The starting design is a nanobody aimed at a MarR-family DNA-binding transcriptional regulator from Actinomycetes. It sits side-on, meeting the target with CDR1, CDR2 and a stretch of framework. The structures and binding effects described here all come from computation, not experiment.

Target sequence: MPGYVIRRLQQAYSSAWLRYVGPDLTGPQFAVMLAIRLHPGVEQGSLAKAAALDRSTMAGVVKRLETRELILRVQPPEDGRKRLLYLTDTGIDLLAEVDLKARQLDDLLRESLDPVASRQHLNERADVWESLTAE

Starting nanobody: EVQLVESGGGLVQAGGSLRLSCAASGFTSSKYKTYWYRQAPGKEREWVAAITSSGRSAYADSVKGRFTISRDNSKNTVYLQMNSLKPEDTAVYYCNVQITIGGDGYEQYWGQGTQVTVSS

This is the structural model for those sequences.
């Protein structure tokens, strides 16, 4: 039922991402890098919501991006437990290339949806379902 | 034992340039990152720039476009080229090296710092 449809949509989106955007960044990797670009120097845990990722997935994505040297972790000297995230020069360039393709995919997907299934409608569904576990 | 020696600080007029060096010795690991921090009087130490072992760089917004970090692996030295200097860049500049150890662990080392003074 809803769980099956969500899995179908996720699989279809992942396939479209690979076909139209390519393999250089996964969707989650792109989301994290975009969040860092918009909020440079923000602590890793604080960025998970902006990237629409749970904490475990966020940690895994950050580790892979750091291993690829697309991001850097910076620790303030006064608080060595904080890990602030920044894009590297290579990360900035790759993000810009992928962002162009991701925007083209977004436009294509919007053109293929009827008005009721717009981005706002999908966000409203996510808000309702997230409220089931908010408390 | 890892040792870090900063050099290249000094007094310079606004709009001028300086090149800082961080010479490292005693390394046994090939995977280390070098960070530049600075501390102005009465302020907290702040991050300026970083470079990975393979040469990827990142910058704080306040210095982006004016400062360039680079490395010469043959000399185990990292450089900070500082152009278009402003009085606000006046600080003690420190290099910091982070060496990856097993798991998620890091060892950190700090230099003694070098003074940069930018006059109006």
């Amino acid at each position: 039922m809803p769980g099956y449809v969500i899995r179908r949509l996720q699989q279809a989106y992942s396939s479209a991402w690979l076909r139209y955007v390519g393999p250089d960044l996964t969707g989650p990797q792109f989301a994290v890098m975009l969040a860092i670009r918009l909020h440079p120097g923000v602590e890793q845990g604080s960025l998970a919501k902006a990237a629409a990722l749970d904490r475990s997935t966020m940690a895994g994505v950050v580790k892979r991006l750091e291993t690829r040297e697309l991001i850097l972790r910076v620790q303030p000297p006064e608080d060595g437990r904080k890990r602030l995230l920044y894009l590297t020069d290579t990360g900035i360039d790759l993000l810009a290339e992928v962002d162009l393709k991701a925007r083209q995919l977004d436009d294509l997907l919007r053109e293929s949806l009827d008005p009721v299934a717009s981005r706002q409608h999908l966000n409203e569904r996510a808000d309702v379902w997230e409220s089931l576990t908010a408390e | 034992e890892v040792q870090l020696v900063e050099s290249g600080g000094g007094l310079v007029q606004a709009g001028g340039s300086l090149r800082l060096s961080c010479a490292a010795s005693g390394f046994t690991s090939s995977k280390y990152k070098t960070y530049w921090y600075r501390q102005a009087p009465g302020k907290e130490r702040e991050w300026v720039a970083a470079i990975t072992s393979s040469g990827r760089s990142a910058y704080a917004d306040s210095v982006k476009g004016r400062f360039t970090i680079s490395r010469d692996n043959s000399k185990n030295t990292v450089y900070l080229q500082m152009n278009s200097l402003k009085p606000e860049d006046t600080a003690v500049y420190y290099c910091n090296v982070q060496i990856t150890i097993g798991g998620d662990g890091y060892e950190q080392y700090w230099g003694q710092g070098t003074q940069v003074t930018v006059s109006s």

Residues are numbered sequentially along each chain, not by an antibody scheme. In the binder's CDR1, K33 forms a salt bridge with the target's E66, and Y35 lies against a target strand at R73 and V74. In CDR2, T52 and S54 hydrogen-bond to the target's E69, while R56 and S57 engage its T88, D89 and T90. The framework residues Y37, R45, W47 and W110 together cover the target's V74, P77 and Y86.

## Mutant 1: positions 52, 54 and 106

Combining T52H and S54Y in CDR2 with Y106H in CDR3 gives a poorer predicted binder than the start. Both CDR2 hydroxyls had hydrogen-bonded to the target's E69. H52 still leans on E69 but bonds to the backbone of the target's I71, and Y54 bonds to E69 through its own backbone. Position 106 loses a faint contact with the target's E66. Weaker anchoring at E69 may be the cost, though the edits cannot be separated.

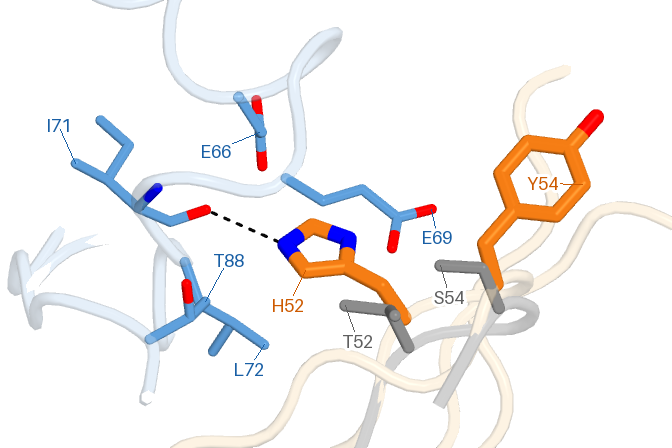
T52H and S54Y near the target's E69, I71 and L72, with old side chains in gray, new ones in orange and target residues in blue. Here and below, any dashes link polar atoms that lie close in one sampled model; some don't hold up in repeat predictions, and the text doesn't count them.

## Mutant 2: positions 33, 35 and 106

With K33R, Y35W and Y106K, the design ranks far lower. No reliable binding arrangement emerges, so there are no new contacts to read. Arginine keeps the charge that paired with the target's E66, but both CDR1 replacements are bulkier, and tryptophan lacks the hydroxyl available to bond with the target's R73 backbone.

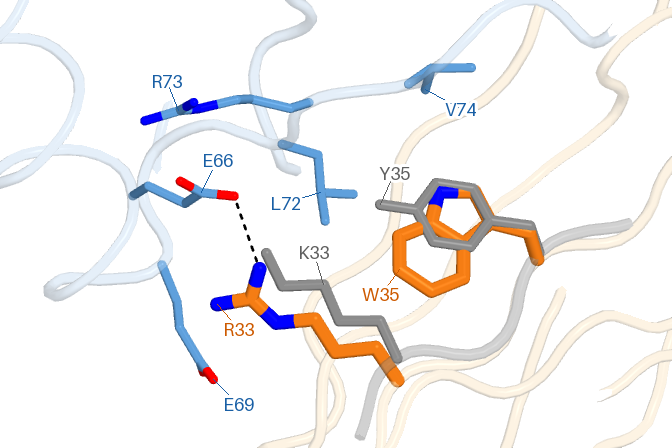
K33R and Y35W with the target's E66, L72, R73 and V74.

## Mutant 3: positions 57 and 106

S57K with Y106K ranks about level with the start, which remains the running best. K57 keeps the backbone hydrogen bonds to the target's D89 but loses serine's side-chain bond, and no salt bridge replaces it. K106 only grazes the target's Q75. Position 57 seems to rely largely on its backbone.

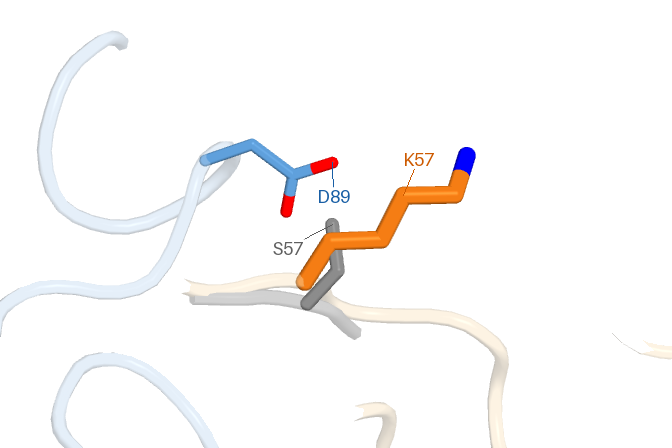
S57K beside the target's D89.

## Mutant 4: positions 52 and 55

T52W and G55K together make a far poorer predicted binder. The model cannot place it with confidence. Tryptophan puts a large ring where threonine fitted against the target's E69 and L72, while lysine replaces a flexible glycine near the target's D89. Either could disturb CDR2.

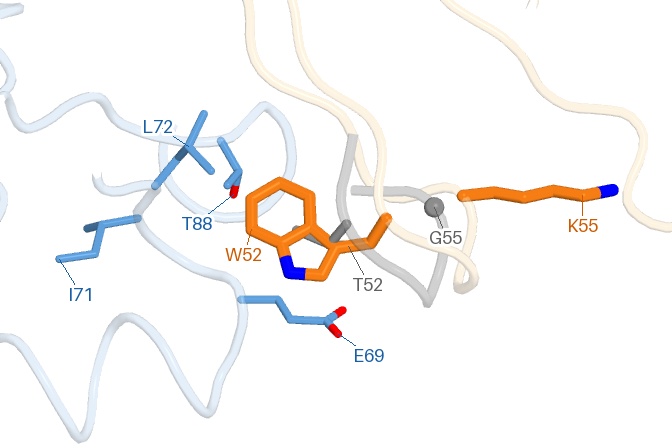
T52W and G55K with the target's E69, I71, L72 and T88.

## Mutant 5: position 50

A50K, alone, ranks far lower. The original CDR2 alanine just brushes the target's L72, and the lysine version finds no convincing fit. A long, charged side chain probably has neither room nor a partner beside that leucine.

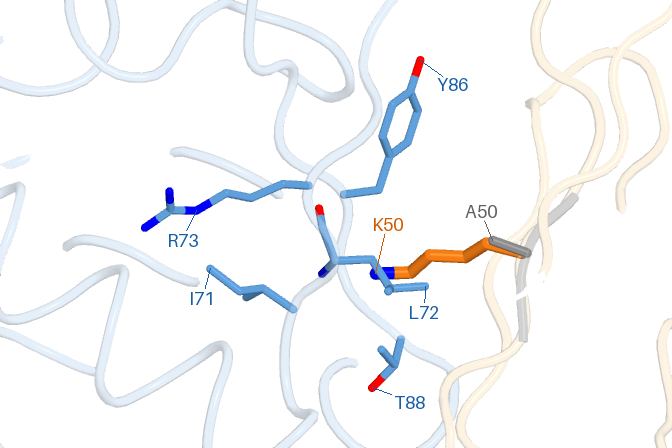
A50K laid onto the earlier design's pose, among the target's I71, L72, R73, Y86 and T88.

## Mutant 6: positions 33, 35 and 52

The trio K33H, Y35Q and T52W is a much poorer predicted binder. Its placement is unresolved. It gives up the lysine that paired with the target's E66, the ring against V74 and the hydroxyl bonded to E69, so no single loss can be blamed.

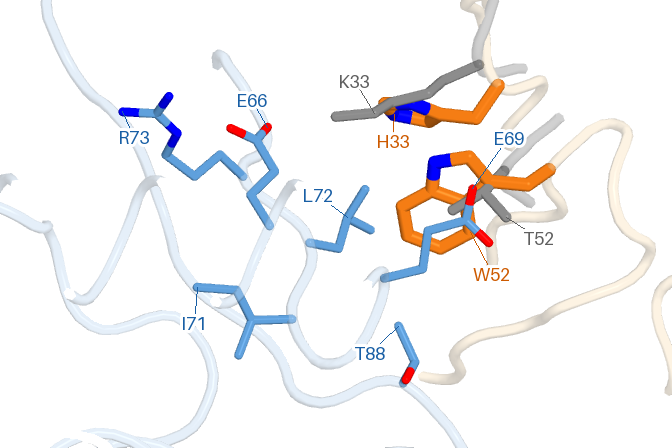
T52W and K33H near the target's E66, E69, L72 and R73.

## Mutant 7: position 58

The single edit A58H also ranks far below the running best. This CDR2 alanine lightly touches the target's L72, Y86, L87 and T88, and with histidine the complex becomes uncertain. As at position 50, light contact may signal a tight space that suits only a small residue.

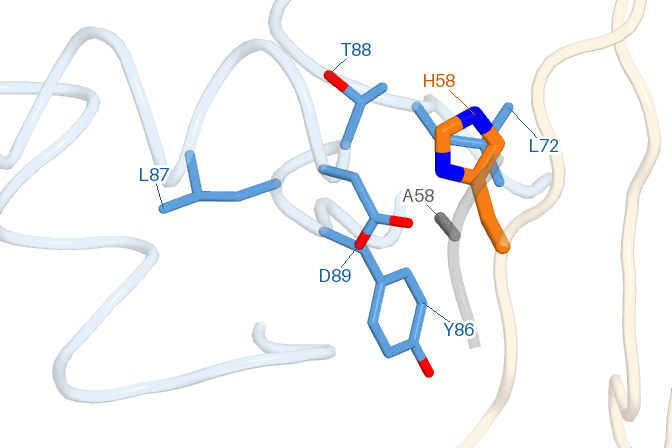
A58H among the target's L72, Y86, L87, T88 and D89.

## Mutant 8: positions 56 and 57

R56H with S57H leaves the ranking essentially unchanged. Like arginine, H56 rests against the target's E69 and T88 and hydrogen-bonds to T90. H57 preserves the bonds to the target's D89 and adds some packing. This part of CDR2 appears accommodating, but the extra contact brings no net gain.

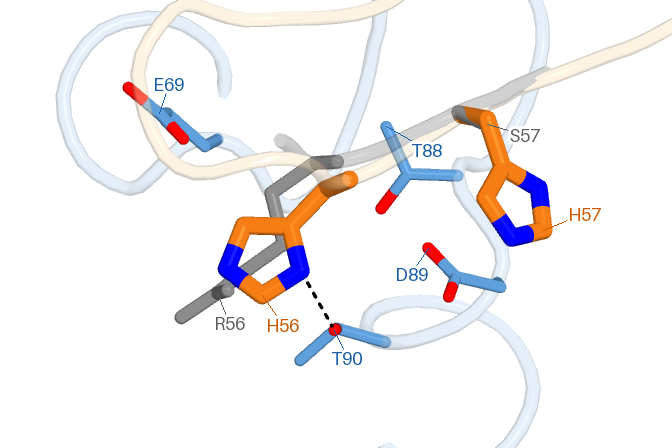
R56H and S57H with the target's E69, T88, D89 and T90.

## Mutant 9: positions 35 and 104

Pairing Y35H with D104Y yields a poorer predicted binder. Tyrosine 35 bonded to the target's R73 backbone and lay against V74, whereas the shorter histidine hardly reaches either. In CDR3, position 104 loses a marginal contact with the target's R83. The lost reach at 35 is the likelier explanation, though it is not tested alone.

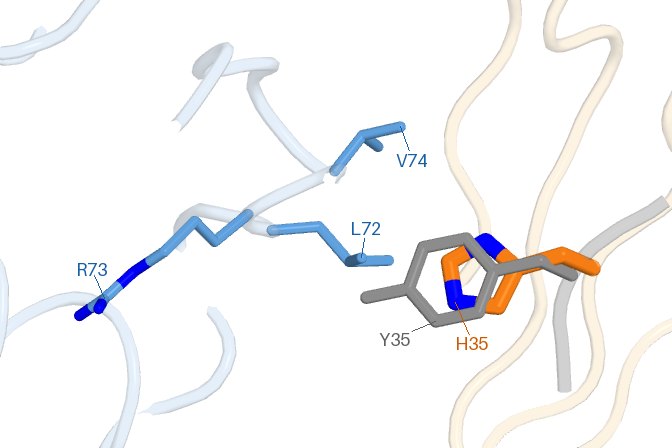
Y35H facing the target's L72, R73 and V74.

## Mutant 10: position 52

On its own, T52Q ranks far lower. Glutamine still touches the target's E69 but loses threonine's hydrogen bond to it and the contact with L72. Nearby, the binder's R56 leaves the target's T88, and new packing by the binder's aromatic residues does not compensate. Threonine's short, branched shape seems well matched to this spot.

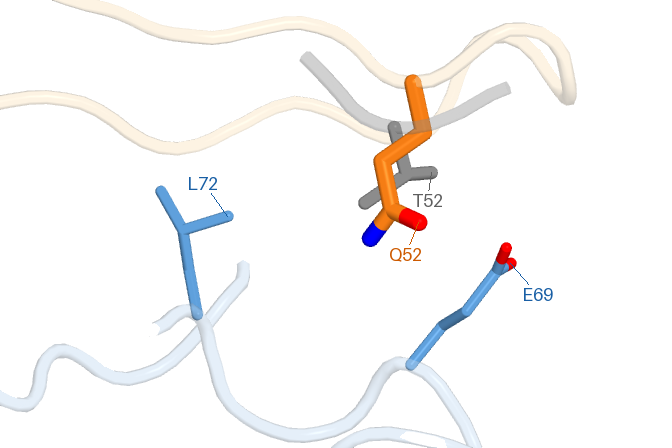
T52Q next to the target's E69 and L72.

## Mutant 11: positions 33 and 52

K33A plus T52N is a far poorer predicted binder. No dependable complex is modelled. Alanine cannot make the salt bridge to the target's E66, and asparagine, though polar, lacks threonine's hydroxyl and methyl for E69 and L72. The starting design is still the running best.

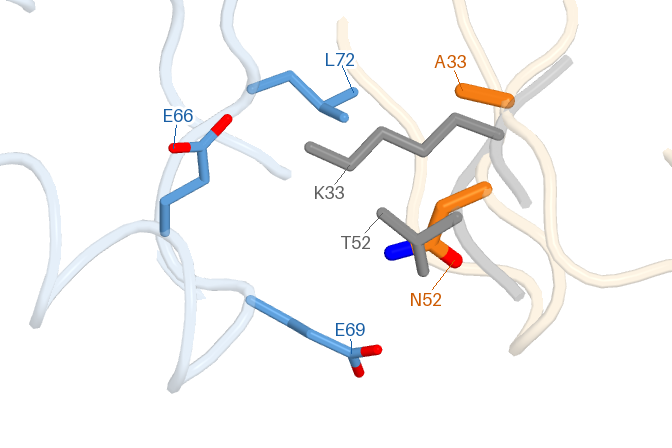
T52N and K33A with the target's E66, E69 and L72.

## Mutant 12: position 54

S54G ranks higher and becomes the running best. Serine's side-chain hydrogen bond to the target's E69 gives way to one from the glycine backbone, and the binder's S53 now bonds to E69 too. Glycine may let the loop settle more closely around the carboxylate.

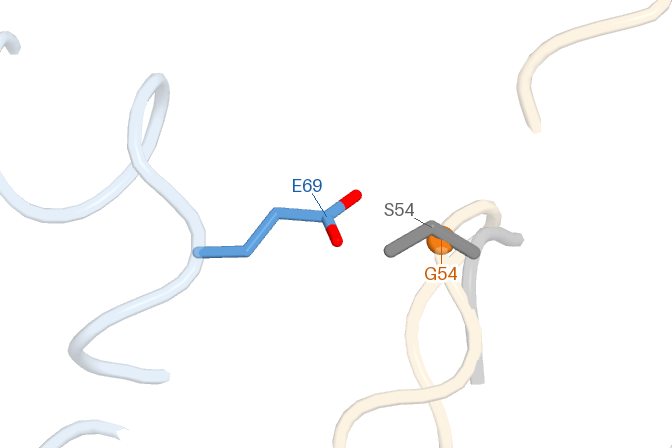
S54G beside the target's E69.

## Mutant 13: positions 57 and 98

Adding S57R and Q98E produces a better predicted binder, and both edits are carried forward. R57 retains backbone bonding to the target's D89 and forms a salt bridge with it. In CDR3, Q98 had only skimmed the target's Q75, while E98 pairs with the target's R73. Charge matching plausibly outweighs the binder's K33 now sitting near R73 and some lost packing against L72, but neither edit can be credited alone.

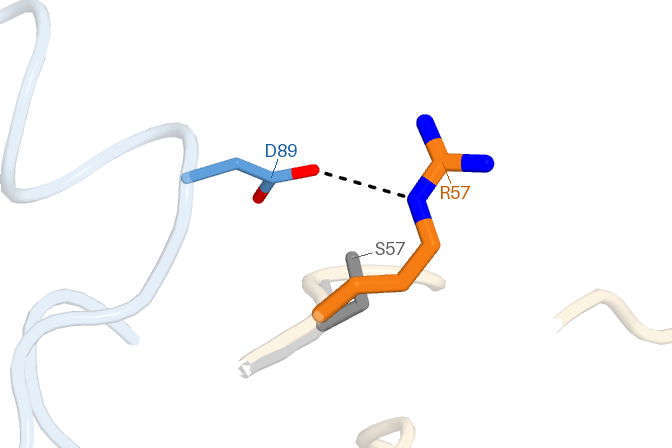
S57R beside the target's D89.

## Mutant 14: position 54

G54S, restoring the original serine, ranks below the running best. The side-chain bond to the target's E69 returns in place of the backbone bond, and the binder's S53 loses its own bond to E69. Glycine is thus favored over serine in both backgrounds, and it stays.

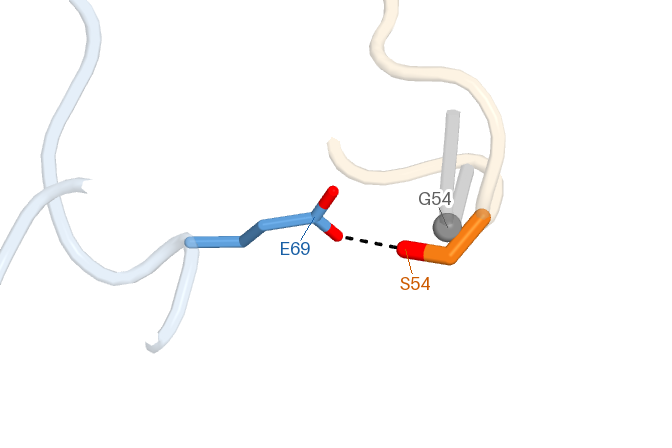
G54S next to the target's E69.

## Mutant 15: positions 34, 53 and 56

With T34V, S53P and R56S, the design is a better predicted binder and takes over as the running best. S56 keeps arginine's contact with the target's T88 and a hydrogen bond to T90, and adds a bond to the E69 backbone. The binder's T52 regains the target's L72. P53 gives up serine's bond to E69, and CDR1 position 34 makes no lasting contact before or after. Proline might stiffen the loop, but the contacts do not reveal which edit helps.

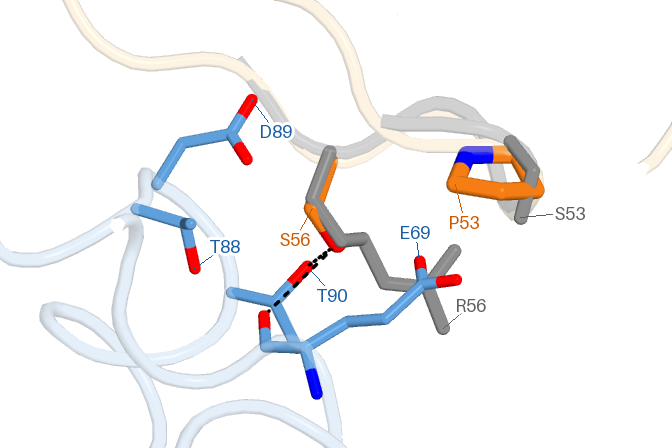
R56S and S53P with the target's E69, T88, D89 and T90.

## Mutant 16: position 56

S56A ranks about the same, so serine is retained. Alanine stays against the target's T88 but loses the hydrogen bonds to E69 and T90, suggesting that they contribute little overall.

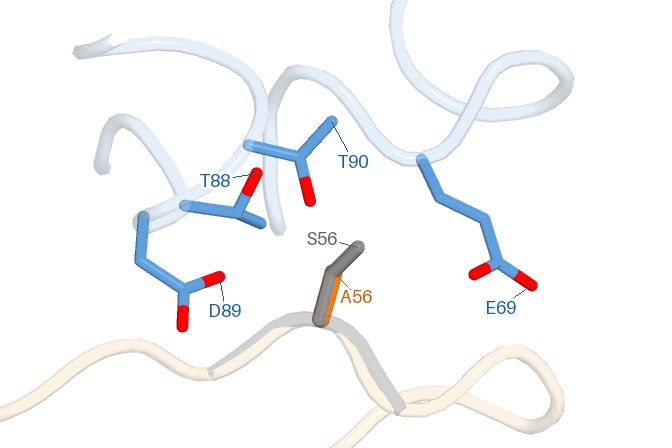
S56A among the target's E69, T88, D89 and T90.

## The final design

The best design overall is mutant 15, which carries T34V, S53P, S54G, R56S, S57R and Q98E. It is a far better predicted binder than the start, with a confidently modelled interface.

Final sequence: EVQLVESGGGLVQAGGSLRLSCAASGFTSSKYKVYWYRQAPGKEREWVAAITPGGSRAYADSVKGRFTISRDNSKNTVYLQMNSLKPEDTAVYYCNVEITIGGDGYEQYWGQGTQVTVSS

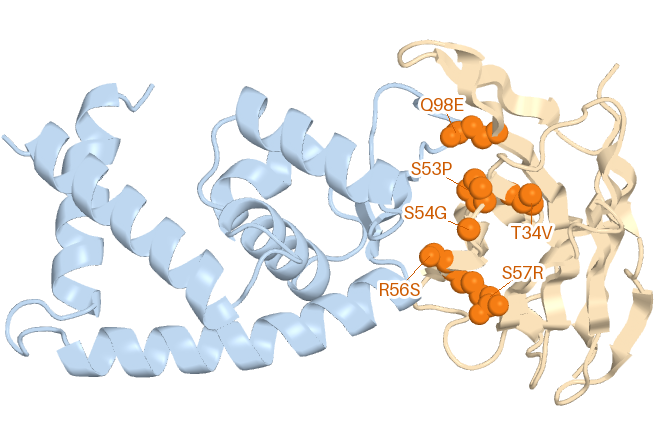
The whole final complex, with the target in pale blue, the binder in pale orange and side chains that differ from the start as orange spheres.

## What this target wants

The predictions favor a compact CDR2 around the target's E69 and L72: threonine at binder position 52, glycine at 54 and alanine at 50 and 58. Position 56 is more forgiving, and 57 tolerates several side chains while its backbone holds the target's D89.

Around that core, the best model pairs opposite charges: the binder's K33, R57, E98 and D104 meet the target's E66, D89, R73 and K63, respectively. Tyrosine at 35 reaches the target's R73 backbone, and the framework aromatics, never varied here, cover its V74, P77 and Y86.

The predictions argue against large side chains at 50 and 58, against replacing T52 and, less directly because other edits came along, against changing K33 or Y35.